Engineer: How does a small helical protein grip a beta sheet whose hydrophobic side chains are interspersed with charged ones? It has to cover the greasy patches without leaving buried charges unpaired. The target here is an Lrp/AsnC family transcriptional regulator from an Anaerolineae bacterium.

Target sequence: MAVKAYILVEVAIGRVAQVTQRIRELPNVIAADAVAGPYDVIAVVQAENAEEVGRLVMEKIHTISGVNYTLTCVAVSA

Starting minibinder, 71 residues: SRVIREARRELESAIRELKSQGADVDEELTLPIFLIVAEKYAERGDEEGIRAAARTFINLARQVFEAEQAQ

Backbone model:
Amino acid sequence: MAVKAYILVEVAIGRVAQVTQRIRELPNVIAADAVAGPYDVIAVVQAENAEEVGRLVMEKIHTISGVNYTLTCVAVSA
Amino acid sequence: SRVIREARRELESAIRELKSQGADVDEELTLPIFLIVAEKYAERGDEEGIRAAARTFINLARQVFEAEQAQ
Repeated sequence: MAVKAYILVEVAIGRVAQVTQRIRELPNVIAADAVAGPYDVIAVVQAENAEEVGRLVMEKIHTISGVNYTLTCVAVSA
Repeated sequence: SRVIREARRELESAIRELKSQGADVDEELTLPIFLIVAEKYAERGDEEGIRAAARTFINLARQVFEAEQAQ
């Protein structure tokens, strides 16, 4: 069963468009858009579980030149 | 924060419309994240940023729906 997560990304000045496009090219990313404000890119990713989401962020998103910080938000059932 | 409430309503309305078209939108994930982003804009007094955030989340939901239709 797949899970969806939001990745909120802070990007270096002048790199937002490049980083957004690189994130959109990743296979698990189903949407990504640039915003102005405290975060620069918001991406929606889909993976089999939260561990795979974390691996995608650490291995593929955080490694993009210009990414300063990421915050991963996954659904929590109560 | 009347602006956040209005922006949330716009997002909720767009989600409802997308769901009526067959989209599988998880409001329990989407709305709290929108509020986190919107509150950061509100701390800066950036009302246009709050409205832009709502449109960003709407656009993201549309992209997800389009991707799911292509499967």

Analyst: All structures and binding effects described here are computed predictions, not laboratory measurements. The binder lays its second and third helices across the target's strands and neighboring loops.

Engineer: The first trial makes two mutations in helix 3, N59R and A61L. What happens?

Analyst: Predicted affinity rises sharply, and this design becomes the current lead. Binder Asn59 only grazes target Asp33, whereas the longer, positively charged arginine forms a salt bridge with it. Leu61 brushes target Tyr6, where alanine has no steady contact. The salt bridge looks like the main gain, but the two mutations are not separated.

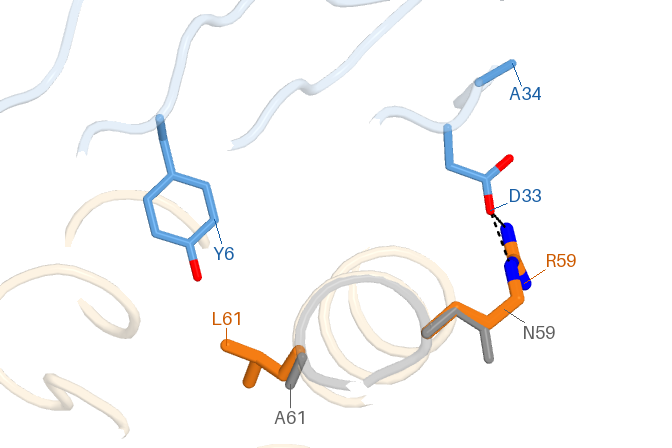
N59R and A61L, with old side chains in gray, new ones in orange, and target Tyr6, Asp33 and Ala34 in blue. Here and below, any dashes link polar atoms that lie close in one sampled model; a bond that most other predictions lack is treated as absent in the text.

Engineer: With those carried forward, what about L29M in helix 2 and E68T in helix 3?

Analyst: The pair comes out far behind in the prediction. Binder Leu29 rests against target Tyr6, Val74 and Ala75, and methionine loses the Val74 contact. Threonine at 68 gives up the glutamate's salt bridge to target Lys4. Binder Thr30 also stops packing against Tyr6, so several losses could share the blame.

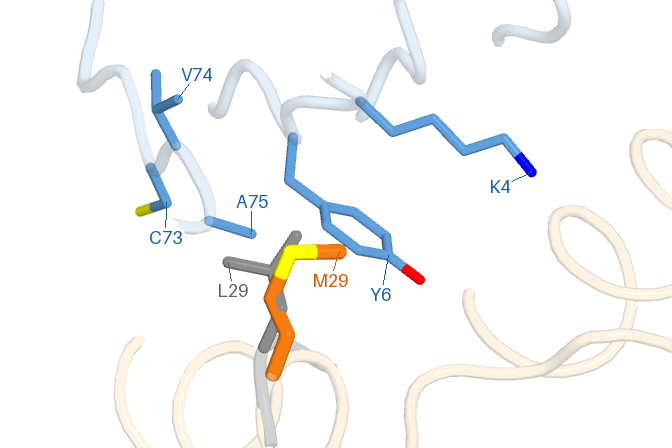
L29M beside target Tyr6, Val74 and Ala75.

Engineer: What does D24L do in the binder's loop?

Analyst: Predicted affinity is about the same, so the current lead stays. Asp24 makes only glancing contact with target Lys4, and leucine finds no lasting partner. Little seems to be lost or gained.

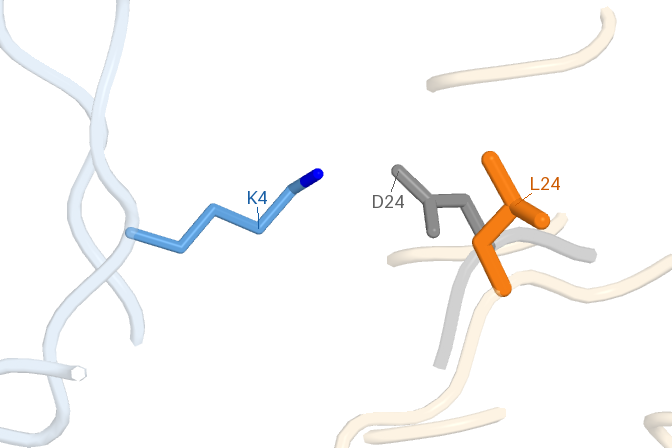
D24L, shown with target Lys4.

Engineer: How does Y41F in helix 2 fare together with Q63L in helix 3?

Analyst: The predicted effect is strongly negative. Binder Tyr41 lies along the target loop from Val35 to Pro38 and hydrogen bonds to the backbone of Ala36 and Gly37. Phenylalanine keeps the packing but has no hydroxyl for those bonds. Both glutamine and leucine at 63 touch target Ala31. The missing hydroxyl is a plausible cause, though Q63L may contribute.

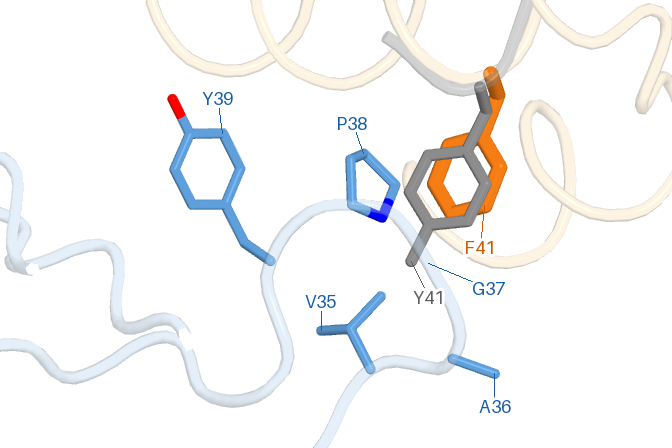
Y41F alongside target residues Val35 through Tyr39.

Engineer: And Y41W on its own?

Analyst: Predicted affinity falls steeply. Tryptophan still meets target Ala36, Gly37 and Pro38, but the backbone hydrogen bonds and the Val35 contact disappear. Both replacements suggest that an aromatic ring is not enough here, and that the placement of tyrosine's hydroxyl matters.

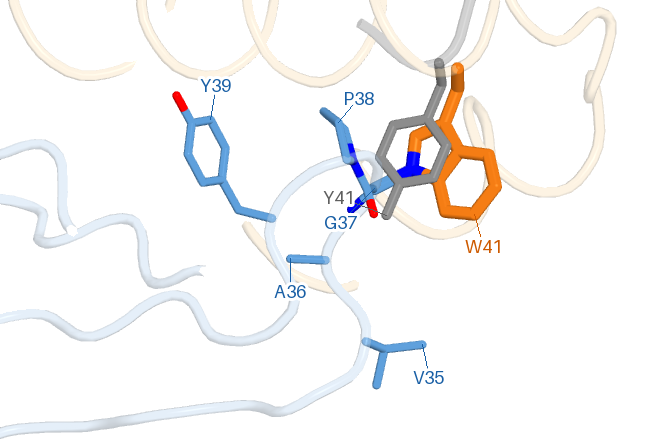
Y41W with target Val35, Ala36, Gly37 and Pro38.

Engineer: What comes of I33T, in helix 2?

Analyst: It comes out level in the prediction and is not kept. Threonine touches target Tyr6, Leu8 and Cys73, just as isoleucine does. Both residues branch at the beta carbon, so their related shapes may count for more than their different polarity.

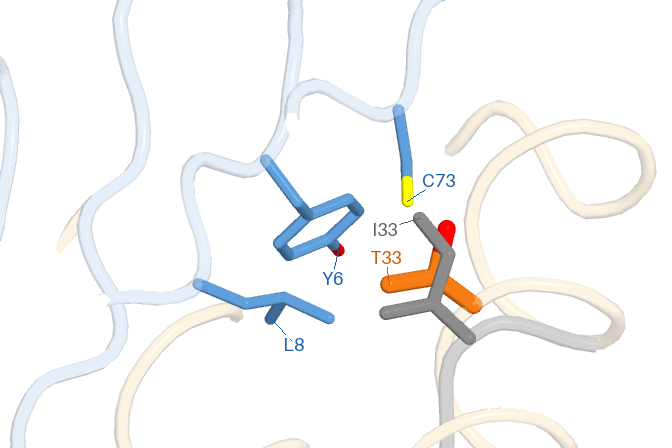
I33T near target Tyr6, Leu8 and Cys73.

Engineer: Farther along that helix, what about K40V?

Analyst: Predicted affinity is much lower. Binder Lys40 only skims target Pro38 and Tyr39, and the valine variant cannot be placed reliably on the target. Valine removes a charge and generally suits helices less well, but those light contacts do not explain so large a drop.

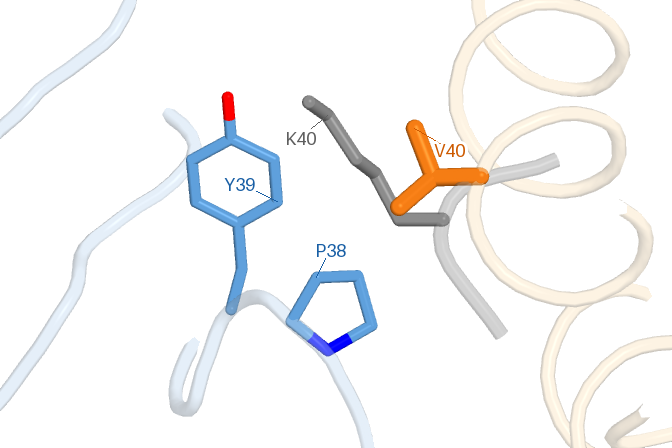
K40V, shown with target Pro38 and Tyr39.

Engineer: How does Q69L turn out, near the end of helix 3?

Analyst: The predicted effect is neutral, and Gln69 stays. Neither side chain holds a contact with the target, so the added hydrophobic surface apparently has nothing there to cover.

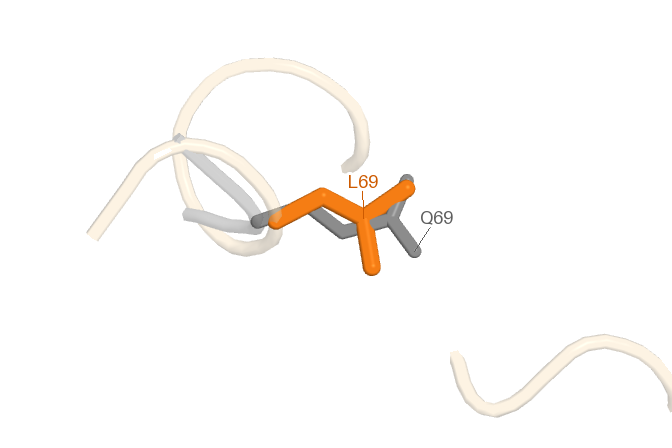
Q69L, with no target residue close enough to be drawn.

Engineer: What happens when T30A and R44L are combined in helix 2?

Analyst: That design comes out far behind the current lead in the prediction. Binder Thr30 both packs against target Tyr6 and hydrogen bonds to it, while Arg44 leans on target Pro38. Alanine cannot supply that side-chain bond, which may matter. However, the modelled complex is too uncertain to show new contacts, and neither mutation can be singled out.

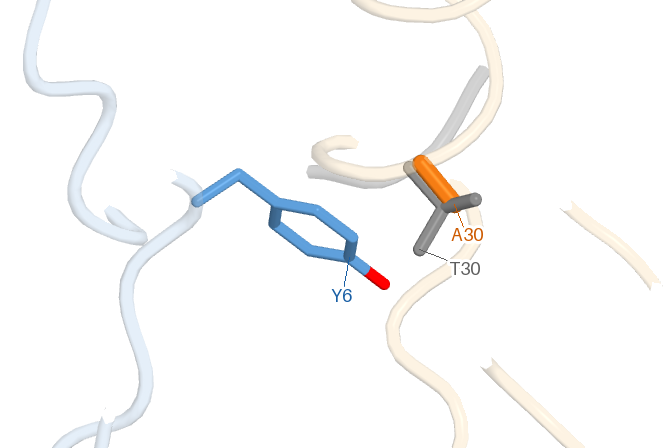
T30A next to target Tyr6.

Engineer: What is the result of A53F, in helix 3?

Analyst: Predicted affinity falls a long way. Alanine just reaches target Val35, while phenylalanine packs against both Val35 and Ile42, and binder Asp24 and Leu61 gain contacts too. Yet helix 2 loses the hydrogen bond from Thr30 to target Tyr6, along with packing on target Leu8 and Val35. The bulky ring may win its own contacts by displacing the neighboring helix.

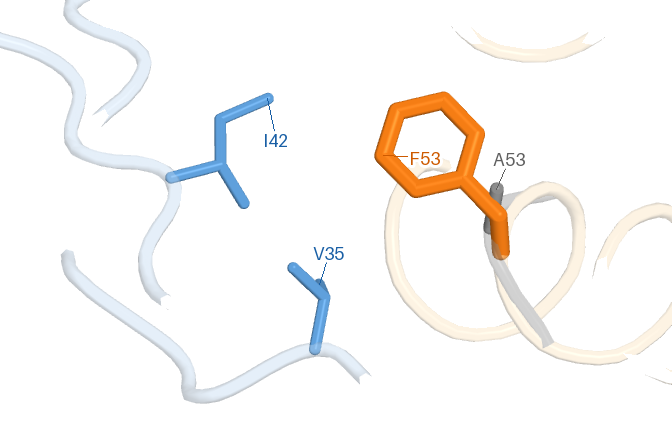
A53F with target Val35 and Ile42.

Engineer: And T56F, a helical turn along?

Analyst: Its predicted effect is heavily negative. Binder Thr56 sits against target Val35, but with phenylalanine no dependable binding arrangement emerges. A reasonable inference is that the space over the sheet is too tight for the ring.

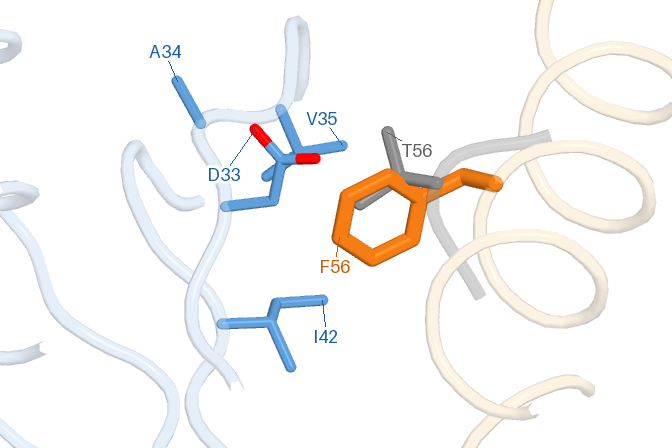
T56F near target Asp33, Ala34, Val35 and Ile42.

Engineer: Back in helix 2, what does I33A do?

Analyst: Predicted affinity is much higher, making this the current lead. Alanine keeps contact with target Tyr6 and Cys73 but lets go of Leu8. Binder Ile36 now packs against target Leu8 and Leu71, and binder Lys40 forms a salt bridge with target Glu10. Removing the branched side chain may let the helix settle into a better fit. That would also explain why threonine, still branched, makes little difference.

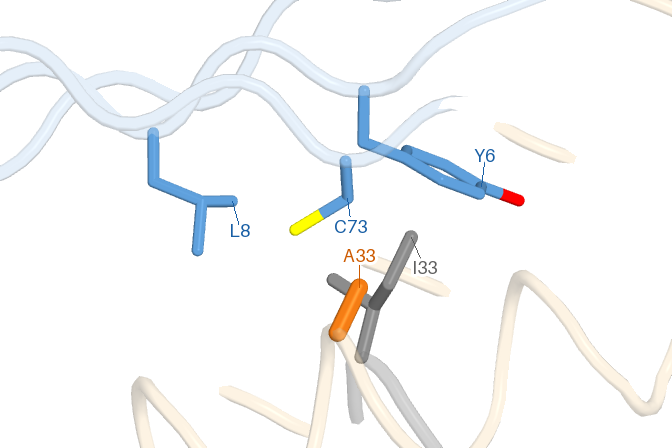
I33A beside target Tyr6, Leu8 and Cys73.

Engineer: With Ala33 carried forward, how do T56V and V64D fare in helix 3?

Analyst: Together they come out far behind in the prediction. Binder Thr56 now touches target Asp33 and Val35, and valine trades the Asp33 contact for Ile42. Binder Gln63 also loses a hydrogen bond to Asp33. At 64, valine packs against target Ile30 and Val44, while aspartate keeps Ile30, loses Val44 and forms a salt bridge with target Lys4.

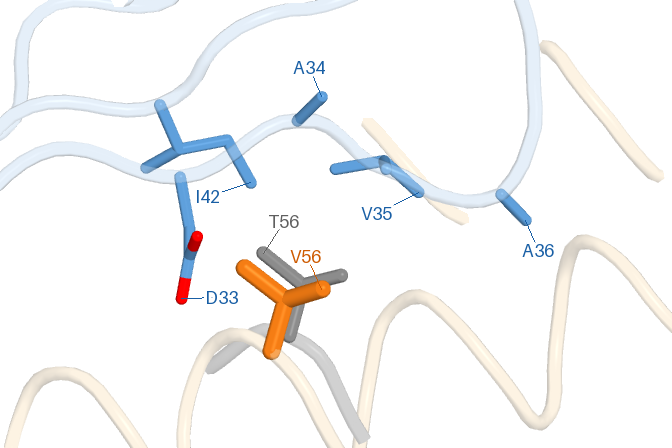
T56V with target Asp33, Val35 and Ile42.

Engineer: What about V64D alone?

Analyst: Predicted affinity is lower, though by less than with the pair. Aspartate again pairs with target Lys4 and leaves Val44. The salt bridge apparently cannot repay the lost packing and the cost of putting a charge beside hydrophobic residues. The milder decline also suggests that T56V adds a penalty in the pair, perhaps by disturbing the polar contacts around target Asp33.

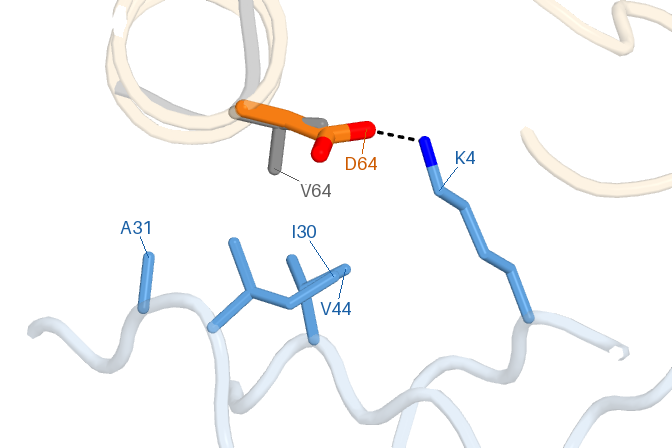
V64D near target Lys4, Ile30 and Val44.

Engineer: How does V64M turn out when paired with R44Q?

Analyst: The predicted effect is negative. Methionine retains valine's contacts with target Ile30 and Val44 and also reaches Lys4. Glutamine at 44 loses the arginine's faint touch on target Tyr39. These contacts do not clearly explain the decline, and either mutation could be responsible.

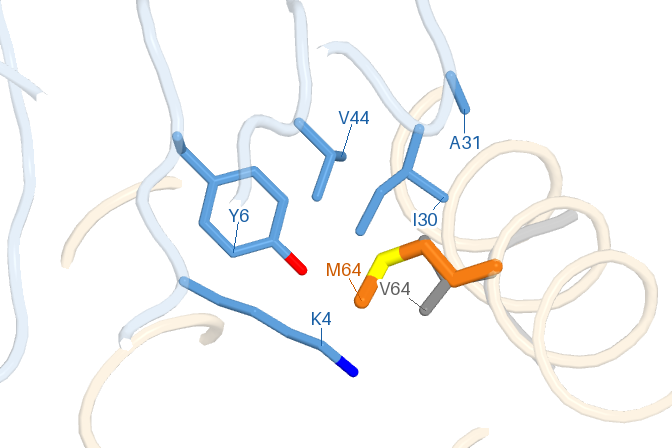
V64M alongside target Lys4, Ile30 and Val44.

Engineer: What does E68Q do?

Analyst: Predicted affinity is essentially unchanged, and Glu68 is retained. Glutamine loses the salt bridge to target Lys4, which suggests that this bridge contributes little. It also hints that the large drop with L29M and E68T involves more than the lost charge pair, although that trial starts from an earlier lead.

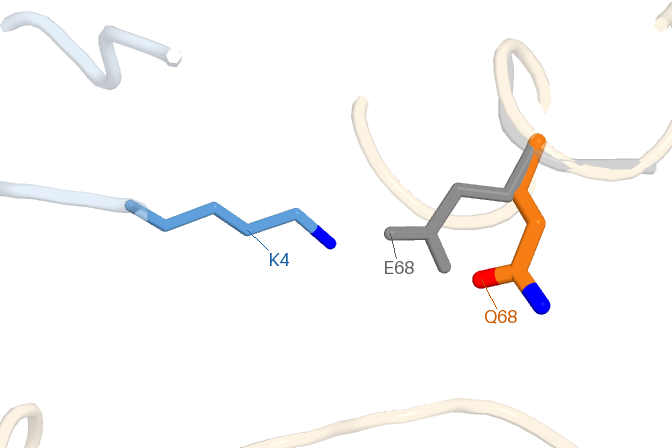
E68Q, shown with target Lys4.

Engineer: Which design is best overall?

Analyst: The one carrying N59R, A61L and I33A, which comes out far ahead of the start in the prediction and has a confidently modelled interface.

Final sequence: SRVIREARRELESAIRELKSQGADVDEELTLPAFLIVAEKYAERGDEEGIRAAARTFIRLLRQVFEAEQAQ

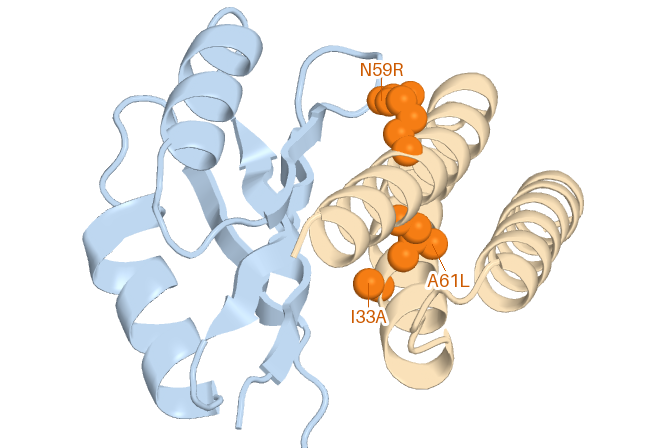
The final complex, with the target in pale blue, the binder in pale orange, and the side chains changed by I33A, N59R and A61L as orange spheres.

Engineer: So what does this target want from a binder?

Analyst: The predictions favor two helices fitted closely over the sheet. On helix 2, Leu29 and a small Ala33 cover target Tyr6 and Cys73, while Ile36 and Val37 meet Leu8. On helix 3, Phe57, Leu60 and Val64 supply hydrophobic packing across target Tyr6, Ile30, Ile42 and Val44, though positions 36, 37, 57 and 60 are never varied.

Around that core, the favored design offers matched polar groups. Binder Lys40 pairs with target Glu10 and Asp40, and binder Arg59 with target Asp33. Binder Thr30 hydrogen bonds to target Tyr6, and in the final model binder Tyr41 bonds to target Asp40.

The predictions argue for keeping alanine at binder position 53 and threonine at 56, and against bulky rings at either, other aromatics at 41, valine at 40 or a negative charge at 64. Positions 24, 68 and 69 appear less important. An added contact seems to help only when the rest of the interface keeps its fit.